# How an antibody Fv reads the Lys/Pro/Asn loop of a phage tail assembly chaperone-like protein

The residue to look at first is a lysine in the target's exposed loop, because the starting antibody answers it with two glutamates, one from each chain. The target is a phage tail assembly chaperone-like domain-containing protein from Pseudomonas, and the binder is an Fv, a paired VH and VL.

Target sequence: MDIERSWRDAELVGCIWLRDRHRDQLELGVDTVLTAEQFTELLLYMQALRDWPQSGNFPASSKRPNGPVFLPNLKGEL

Starting design (VH, then VL): VH: QVQLQESGPGLVEPSGTLSLTCAVSGGSYSINVTWTWVRQTPGTGLEWIGEINYNGKTSYNPSLKSRVTISVDKSKNQFSLKLSSVIAADTAAYYCARLNVVKPGEIYWGQGTLVTVSS VL: DIQMTQSPSSLSASVGDRVSITCRASQNIYNVLNWYQQKPGKAPKLLINANRPSHSGVPSRVSGSGSGTDFTLTISSLQSEDFATYYCQQFYDLPETFGQGTKVEIK

This is the structural model for those sequences.
């Protein structure tokens, strides 16, 4: 379903920005905004998003991968 | 191994509140877990009651929506069902289930518990 | 609500028979459908998710097919453990809904 692929692509854009920031913060040796556990949750969500079109739940929007609770707040900083 | 067990009173008076708890043992917490209640009667068959996801978002069957509350206590690995203003038609076997939306073949069910609404 | 119509409501069969159970959705649900087996006094057991076996323990004789509105569960060679009631469930749209069941009985 094109709607569900578009949703997945849009979600990945925000996640990529947050992943890249976390890695930059680690490289610079500064305090990270995400905890190590939160970063793991972000990566798991990104993997679930990449796999969404192959899921047995696709294209049911009620069964989309769940985003981490911290994600909406941080995406507002984009 | 994930195991689910329903508990709660088996008998509820008409107009009262049906209250059940599902204890989950095993398995890890995941942002993709969804907790679900389903009931079954010979007359109506299997009926989806509603669900709650890891983020606390609930979805309820419109036929029951005004009377249903589903909640989760992550610290106890438990989730609950409350159905208010019960009537005889609410007599059913109640099942809890836990699913993972990124592993759709992995659905774990409780054994079920019969709840009777009777005066 | 998406209505699921299952047929037949019951059937009698012998060990070794091929049986087919059909499920029709009132609107397109793509392949977003589960098949469950339930024995008396037990919770439903997921067999088929989106036409695929739900786990490695599902016997190869059990298969699901169909898309859109018409779906079939097939047991190619019935075994003694297959006598049970079978349900389809759509999970494309809320509320999730089930068929009324098909009881498979020993002839």

Numbering runs sequentially along each chain, so it won't match Kabat or IMGT. Every structure and binding label here is computed, and nothing has been measured.

That lysine is target Lys63. VH Glu51 (CDR-H2) and VL Glu96 (CDR-L3) both form salt bridges with it. Next door is target Asn66, which hydrogen-bonds with the backbone of VH Ile31 and the side chain of VH Asn32, both in CDR-H1. VH Ile31 also packs against target Glu41 and Pro68. The light chain mostly covers the stretch from target Gly56 to Ala60, using VL Tyr30, Ala50, Phe91 and Tyr92. Each variant below is compared with the parent sequence, meaning the best design so far.

## VH Tyr54 to Phe, VH Val101 to Ile, VL Val32 to His, VL Arg52 to Phe

In the parent sequence, VH Tyr54 (CDR-H2) only grazes target Asn66, while the backbone of VH Val101 (CDR-H3) hydrogen-bonds to target Asn57. VL Val32 (CDR-L1) lightly touches target residues Asn57 to Ala60, and VL Arg52 (CDR-L2) skims Gln54.

Binding with these four mutations is predicted to worsen, and by a lot, so the parent sequence stays. The model finds no reliable placement for the new side chains. Swapping a charged Arg for a greasy Phe may hurt, but with four changes at once no single one can be blamed.

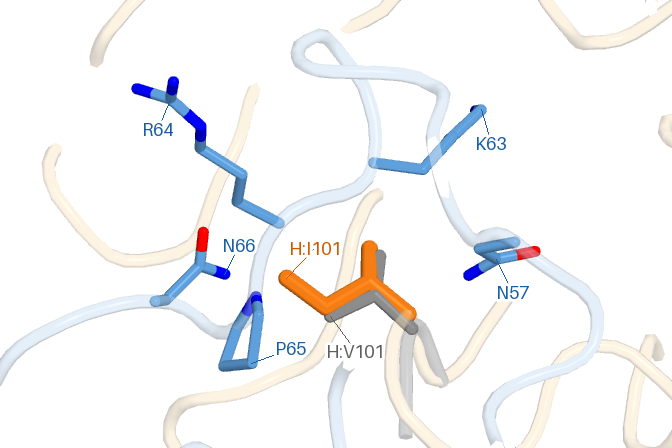
Close-up of VH Val101 to Ile laid onto the earlier design's pose, with the old side chain gray, the new one orange and target residues Asn57, Lys63, Arg64, Pro65 and Asn66 blue. Dashes in these pictures mark polar contacts in a single prediction; the text goes by what most predictions agree on, which may be fewer bonds.

## VH Ile31 to Phe, VH Glu51 to Ala, VH Asn53 to Phe, VL Tyr30 to Leu

Two of these positions do visible work: VH Ile31 packs on target Glu41 and Pro68 and hydrogen-bonds to Asn66 through its backbone, and VH Glu51 holds its salt bridge with Lys63. VH Asn53 (CDR-H2) just brushes target Asn66, and VL Tyr30 (CDR-L1) packs on target Pro59.

Benchmarked against the parent sequence, this variant is predicted to rank far lower for binding, and it is dropped. Its interface can't be modelled with any confidence. Ala carries no charge to pair with Lys63, which is a plausible part of the loss, though the other three mutations could matter as much.

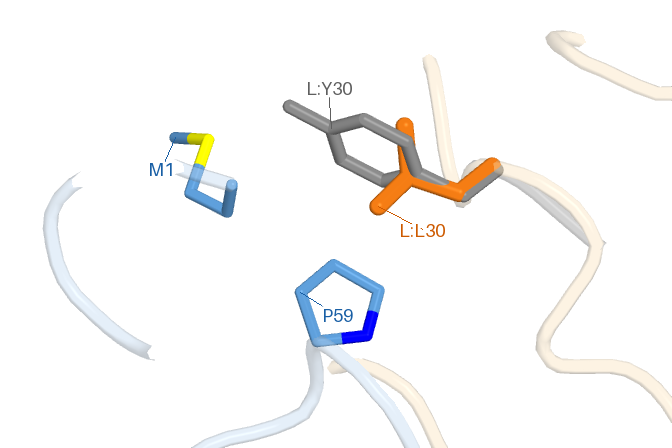
Close-up of VL Tyr30 to Leu laid onto the earlier design's pose, with target residues Met1 and Pro59 drawn.

## VH Tyr54 to Trp

This is a single mutation in CDR-H2, at the Tyr that makes only slight contact with target Asn66.

For the Trp54 variant, we'd expect binding to be weaker than the parent sequence's, by a clear margin, so Tyr54 remains. In the model, Trp54 lightly meets target Glu41 and Val69 instead of Asn66. VH Ile31 gains packing on target Tyr45, while VH Asn55 loses its packing on Val69. The larger Trp probably disturbs its neighbors more than it contributes.

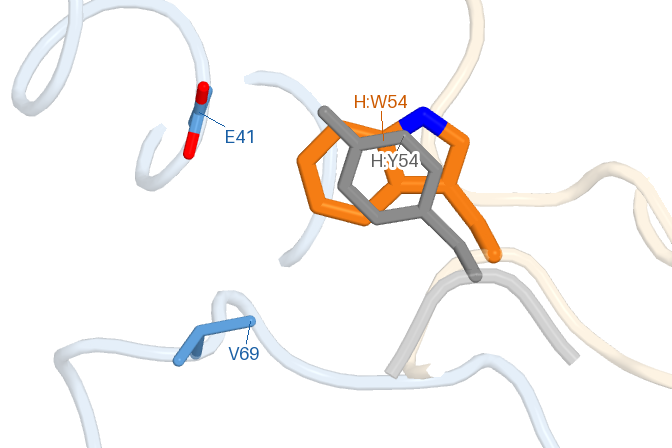
Close-up of VH Tyr54 to Trp, with target residues Glu41 and Val69 drawn.

## VH Glu51 to Pro, VH Asn53 to Phe, VH Pro104 to Phe, VL Phe91 to Leu

VH Glu51 again starts from its salt bridge with target Lys63, and VH Asn53 from its faint touch on Asn66. VH Pro104 (CDR-H3) packs on target Gly56 and Asn57, and VL Phe91 (CDR-L3) packs on Asn57 and Lys63.

Binding with this set is predicted to worsen severely, and the parent sequence carries on unchanged. No dependable contacts can be read for the new residues. Pro, like Ala, can't supply the negative charge that Lys63 pairs with, but the result belongs to the group of four.

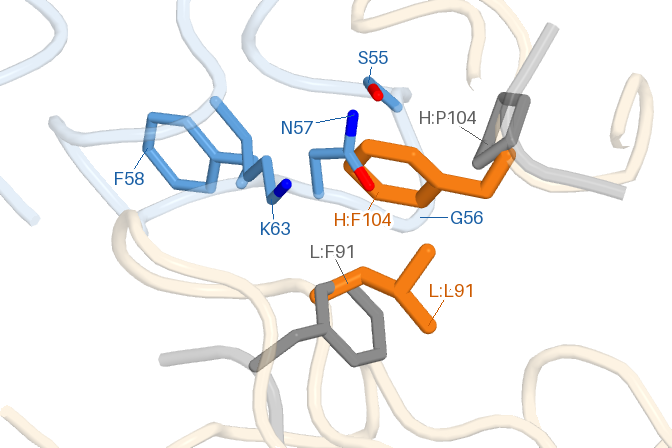
Close-up of VH Pro104 to Phe and VL Phe91 to Leu laid onto the earlier design's pose, with target residues Ser55, Gly56, Asn57, Phe58 and Lys63 drawn.

## VH Ser30 to Gly

VH Ser30 is in CDR-H1, next to Ile31, and makes no lasting contact with the target.

Benchmarked against the parent sequence, the Gly30 variant is predicted to rank higher for binding, so it becomes the new parent. Gly30 doesn't touch the target either. The differences show up in CDR-H2, where VH Asn55 gains a hydrogen bond to target Asn66 and gives up its packing on Val69. Gly is more flexible than Ser, which might let the loop settle differently, but the contacts alone don't explain the gain.

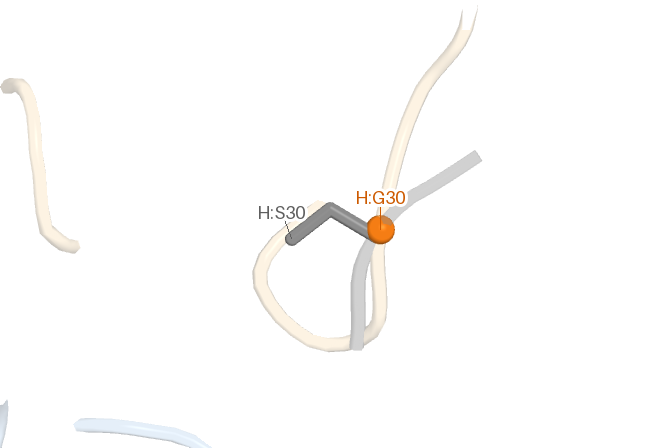
Close-up of VH Ser30 to Gly, where no target residue is close enough to be drawn.

## VH Asn55 to Tyr, VH Pro104 to Val, VL Arg52 to Tyr, VL Leu94 to Gln

In the Gly30 parent, VH Asn55 hydrogen-bonds to target Asn66 and to the backbone of Gly67. VH Pro104 packs on target Asn57, VL Arg52 lightly touches Gln54, Ser55 and Gly56, and VL Leu94 (CDR-L3) packs on Ser62.

For this four-mutation variant, we'd expect binding to be stronger than the parent sequence's, and all four changes are kept. Tyr55 now hydrogen-bonds to target Glu41 and packs across Glu41, Asn66, Gly67, Pro68 and Val69. Val104 makes lighter contact than Pro did, Tyr52 has no steady partner, and Gln94 still packs on Ser62. Nearby, the backbone of VH Val33 picks up a hydrogen bond to Asn66. A large aromatic with a hydroxyl seems well suited to this mixed surface. Tyr55 shows the biggest change in contacts, but nothing here isolates its share.

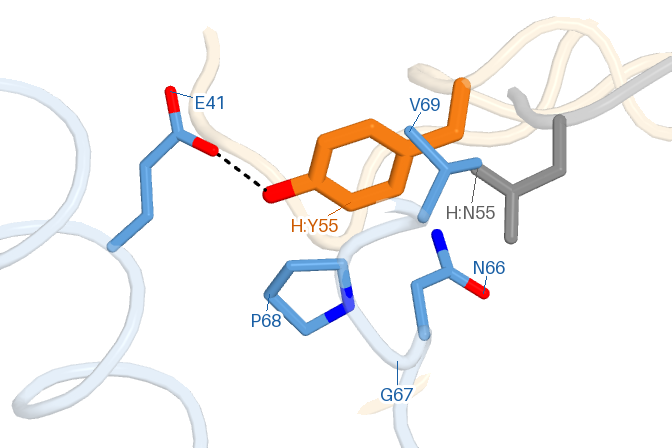
Close-up of VH Asn55 to Tyr, with target residues Glu41, Asn66, Gly67, Pro68 and Val69 drawn.

## VH Tyr55 to Trp

This mutation tests the new Tyr by itself, starting from its hydrogen bond to target Glu41 and its packing from Asn66 to Val69.

Binding with Trp55 is predicted to worsen sharply, so Tyr55 stays. The model offers no trustworthy position for the Trp. It is still aromatic but bulkier, and it lacks Tyr's hydroxyl; either difference could plausibly cost binding.

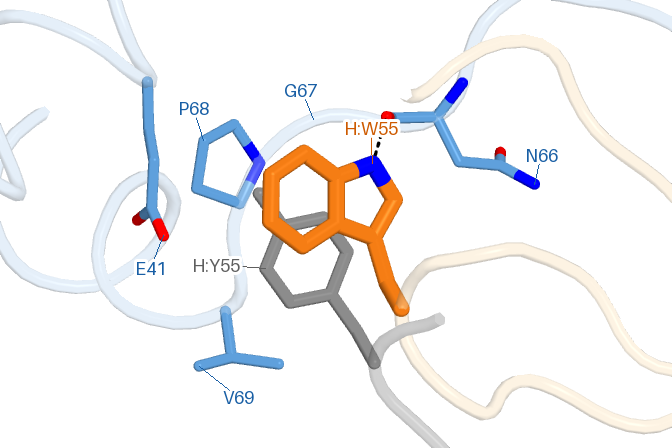
Close-up of VH Tyr55 to Trp tested alone, with target residues Glu41, Asn66, Gly67, Pro68 and Val69 drawn.

## VH Tyr55 to Trp, VL Asn49 to Val, VL Tyr92 to Leu, VL Gln94 to Thr

The same Trp now comes with three light-chain mutations. VL Asn49, a framework residue, grazes target Gly56 and Asn57. VL Tyr92 packs on target Ala60, and VL Gln94 packs on Ser62.

Benchmarked against the parent sequence, this variant is predicted to rank far lower for binding, and it goes no further. Its contacts can't be assigned reliably. Trp55 is enough to account for a large loss, since it causes one alone, so the light-chain mutations remain unjudged.

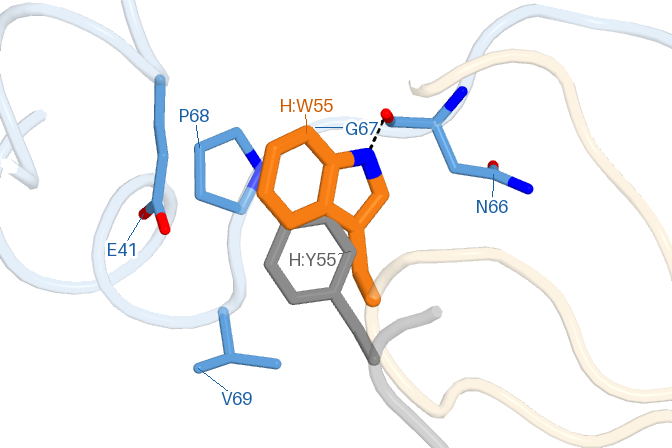
Close-up of VH Tyr55 to Trp in the four-mutation variant, with target residues Glu41, Asn66, Gly67, Pro68 and Val69 drawn.

## VH Asn32 to Pro, VH Val33 to Arg, VH Glu51 to Ala, VL Val32 to Leu

Three of these positions serve the central loop. VH Asn32 hydrogen-bonds through its side chain to the backbone of target Asn66, VH Val33 hydrogen-bonds to Asn66 through its own backbone, and VH Glu51 pairs with Lys63. VL Val32 packs on target Ala60.

For this variant, we'd expect binding to be much weaker than the parent sequence's, which is retained. None of the four new residues settles into a believable position. Losing the Asn32 side-chain amide and the Glu51 charge together would plausibly hurt, but the effects can't be separated here.

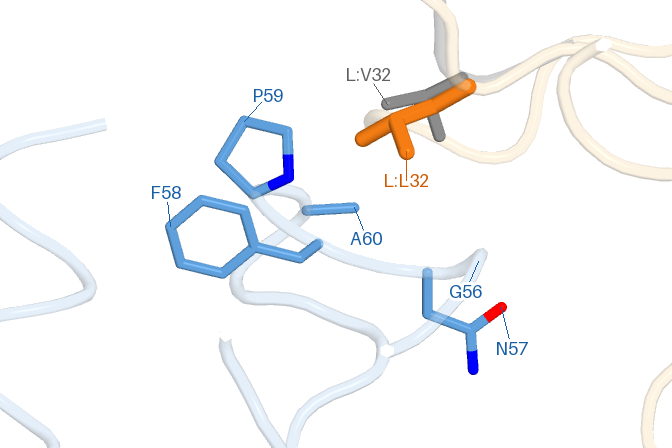
Close-up of VL Val32 to Leu laid onto the earlier design's pose, with target residues Gly56, Asn57, Phe58, Pro59 and Ala60 drawn.

## VH Ile31 to Thr

VH Ile31 now packs on target Glu41, Leu44 and Tyr45, and its backbone still hydrogen-bonds to Asn66.

Binding with Thr31 is predicted to worsen badly, and Ile31 is kept. The modelled interface is no longer dependable. Thr is smaller and more polar than Ile, so it probably gives Leu44 and Tyr45 less greasy surface to pack against.

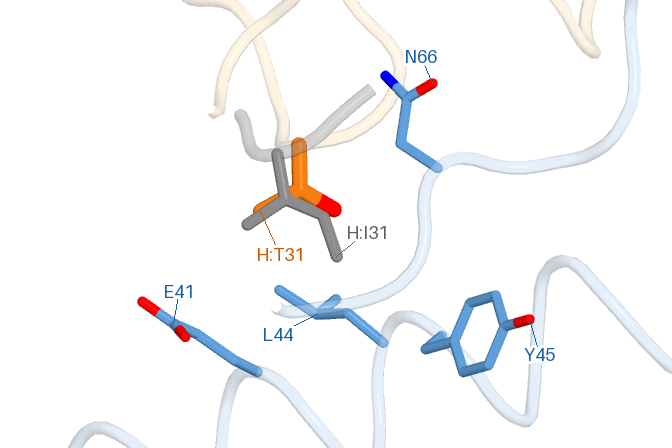
Close-up of VH Ile31 to Thr, with target residues Glu41, Leu44, Tyr45 and Asn66 drawn.

## VH Ile31 to Gly

The position and its contacts are the same, but this time the side chain is removed altogether.

Benchmarked against the parent sequence, the Gly31 variant is predicted to rank far lower for binding, so the parent is unchanged. Again the model can't place the residue with confidence. Gly has no side chain to pack on Glu41, Leu44 or Tyr45, which likely explains much of the drop.

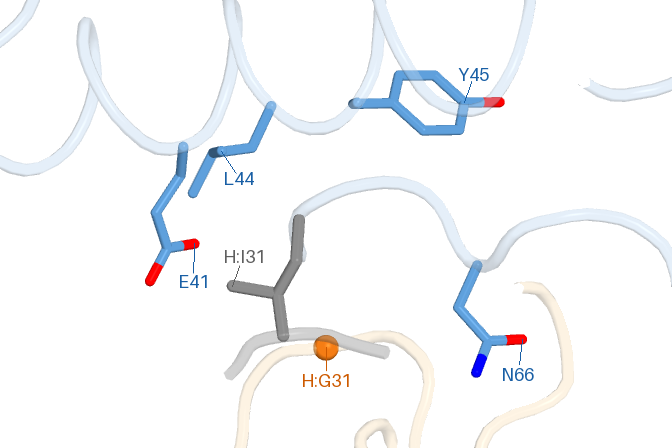
Close-up of VH Ile31 to Gly, with target residues Glu41, Leu44, Tyr45 and Asn66 drawn.

## VL Asn51 to Ala

VL Asn51 is in CDR-L2 and has no steady contact with the target.

For the Ala51 variant, we'd expect binding to be stronger than the parent sequence's, and it takes over as parent. Ala51 packs on target Gly56, and VH Val104 now packs there too. A small nonpolar residue probably suits this spot beside a glycine better than a polar amide with no partner.

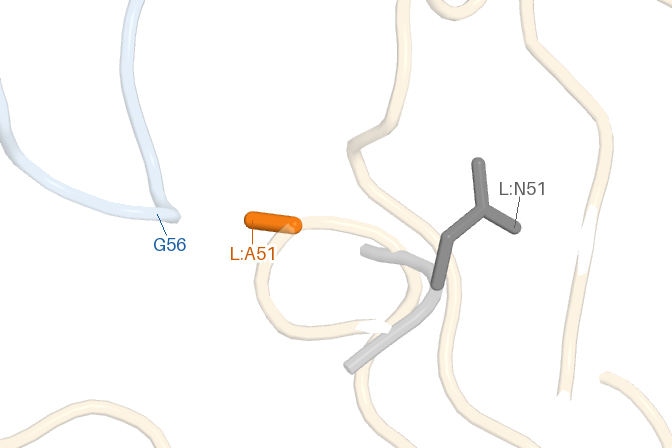
Close-up of VL Asn51 to Ala, with the old binder laid onto the new pose and target residue Gly56 drawn.

## VH Asn53 to His

VH Asn53 packs on target Asn66 in the current parent.

Binding with His53 is predicted to worsen by a large margin, so Asn53 stays. Locally the mutation looks attractive, because His53 packs on target Asn66 and also hydrogen-bonds to it. Elsewhere, though, VH Ile31 loses its packing on Glu41 and its backbone hydrogen bond to Asn66, and VH Asn32 loses its own bond there. The bulkier His seems to gain its contact at its neighbors' expense.

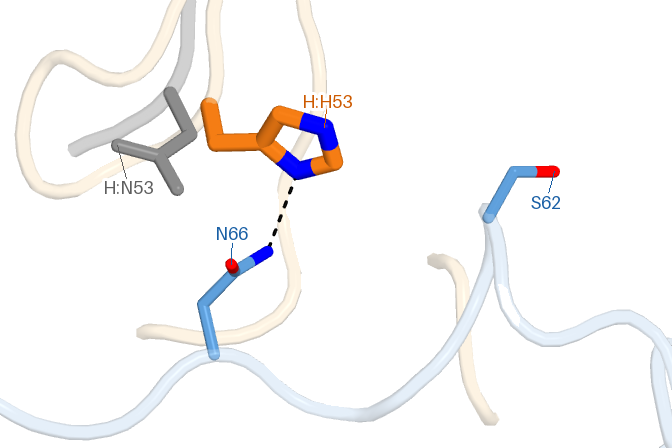
Close-up of VH Asn53 to His, with target residues Ser62 and Asn66 drawn.

## VH Thr34 to Ala

VH Thr34, at the end of CDR-H1, makes only slight contact with target Asn66.

Benchmarked against the parent sequence, the Ala34 variant is predicted to rank far lower for binding, and it isn't adopted. Ala34 has no steady contact with the target. Ala lacks Thr's hydroxyl, but so small a lost contact doesn't explain so large a drop.

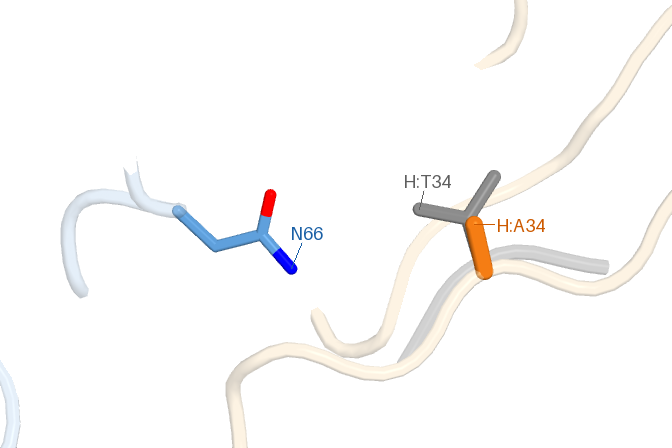
Close-up of VH Thr34 to Ala, with target residue Asn66 drawn.

## VH Asn32 to Pro

This is the CDR-H1 Pro again, now without companions. The side chain of VH Asn32 hydrogen-bonds to the backbone of target Asn66.

For the Pro32 variant, we'd expect binding to be far weaker than the parent sequence's, so Asn32 remains. No reliable pose emerges. Pro has no side-chain amide to make that hydrogen bond, which is the likeliest reason.

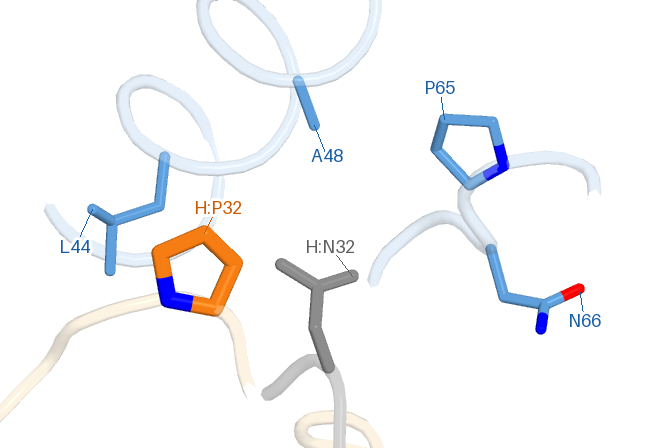
Close-up of VH Asn32 to Pro, with target residues Leu44, Ala48, Pro65 and Asn66 drawn.

## VH Asn32 to Gly, VH Tyr55 to Phe, VH Leu99 to Phe, VH Val104 to Ile

VH Asn32 holds the backbone of target Asn66, and VH Tyr55 hydrogen-bonds to Glu41 while packing from Asn66 to Val69. VH Leu99 (CDR-H3) brushes target Lys63, and VH Val104 packs on Gly56.

Binding with these four mutations is predicted to worsen heavily, and the parent sequence stands. The new contacts can't be read with confidence. Gly32 lacks the amide and Phe55 lacks the hydroxyl, so two polar contacts are probably lost, though the split among the four is unknown.

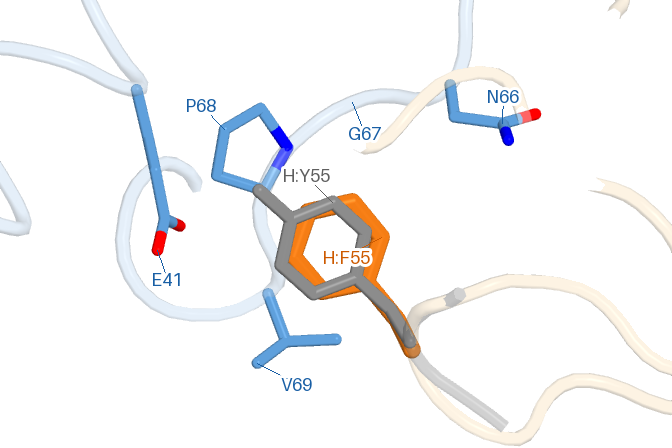
Close-up of VH Tyr55 to Phe laid onto the earlier design's pose, with target residues Glu41, Asn66, Gly67, Pro68 and Val69 drawn.

## The design that comes out on top

The best design is the parent that gained VL Ala51. Relative to the start, it carries Gly30, Tyr55 and Val104 in VH, and Ala51, Tyr52 and Gln94 in VL. It is predicted to bind far better than the starting design, with moderate confidence in the modelled interface.

Final design (VH, then VL): VH: QVQLQESGPGLVEPSGTLSLTCAVSGGSYGINVTWTWVRQTPGTGLEWIGEINYYGKTSYNPSLKSRVTISVDKSKNQFSLKLSSVIAADTAAYYCARLNVVKVGEIYWGQGTLVTVSS VL: DIQMTQSPSSLSASVGDRVSITCRASQNIYNVLNWYQQKPGKAPKLLINAAYPSHSGVPSRVSGSGSGTDFTLTISSLQSEDFATYYCQQFYDQPETFGQGTKVEIK

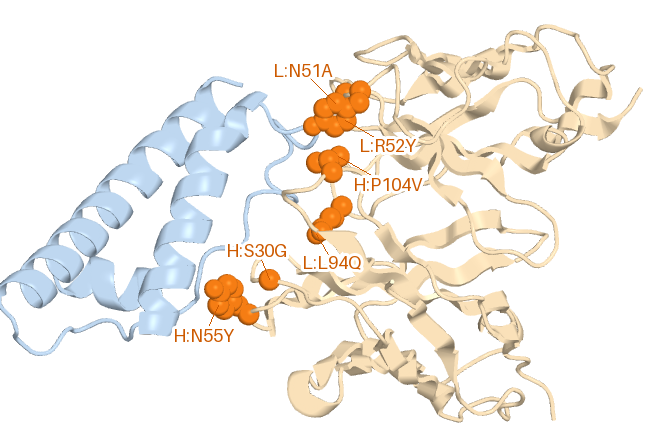
The whole final complex, with the target pale blue, the binder pale orange and the side chains that differ from the start shown as orange spheres.

## What this target wants from a binder

The predictions favor a heavy chain built around target Asn66. VH position 32 needs an Asn: Pro alone is predicted to be very costly, and Gly fails in a group. Position 31 favors a mid-sized greasy residue such as Ile, since Thr and Gly each do badly alone and Phe does badly in company. Position 53 favors the compact Asn over His, and position 34 favors Thr for reasons the contacts don't show.

At VH position 55, Tyr looks best, reaching Glu41 and covering the loop from Asn66 to Val69. Trp is clearly disfavored there, and Phe is suspect but was tested only with other changes. At position 54, Tyr is favored over Trp.

Target Lys63 calls for negative charge. VH Glu51 and VL Glu96 supply it in the final model, and every variant without Glu51 is predicted to be much worse, though always alongside other mutations. VL Glu96 was never changed, so its value is inferred from its contact.

Around target Gly56, small nonpolar residues fit, with VL Ala51 the best supported. VL Tyr52 also hydrogen-bonds to the Gly56 backbone in the final model, but it arrived as part of a group. The aromatics VL Tyr30, Phe91 and Tyr92 cover the neighboring loop, and replacing them with Leu was tried only in groups that fared poorly.

The main things to avoid are extra bulk in CDR-H2, the loss of polar groups that hold Asn66, and judging a mutation by its own new contact alone. His53 gains a hydrogen bond and is still predicted to bind far worse.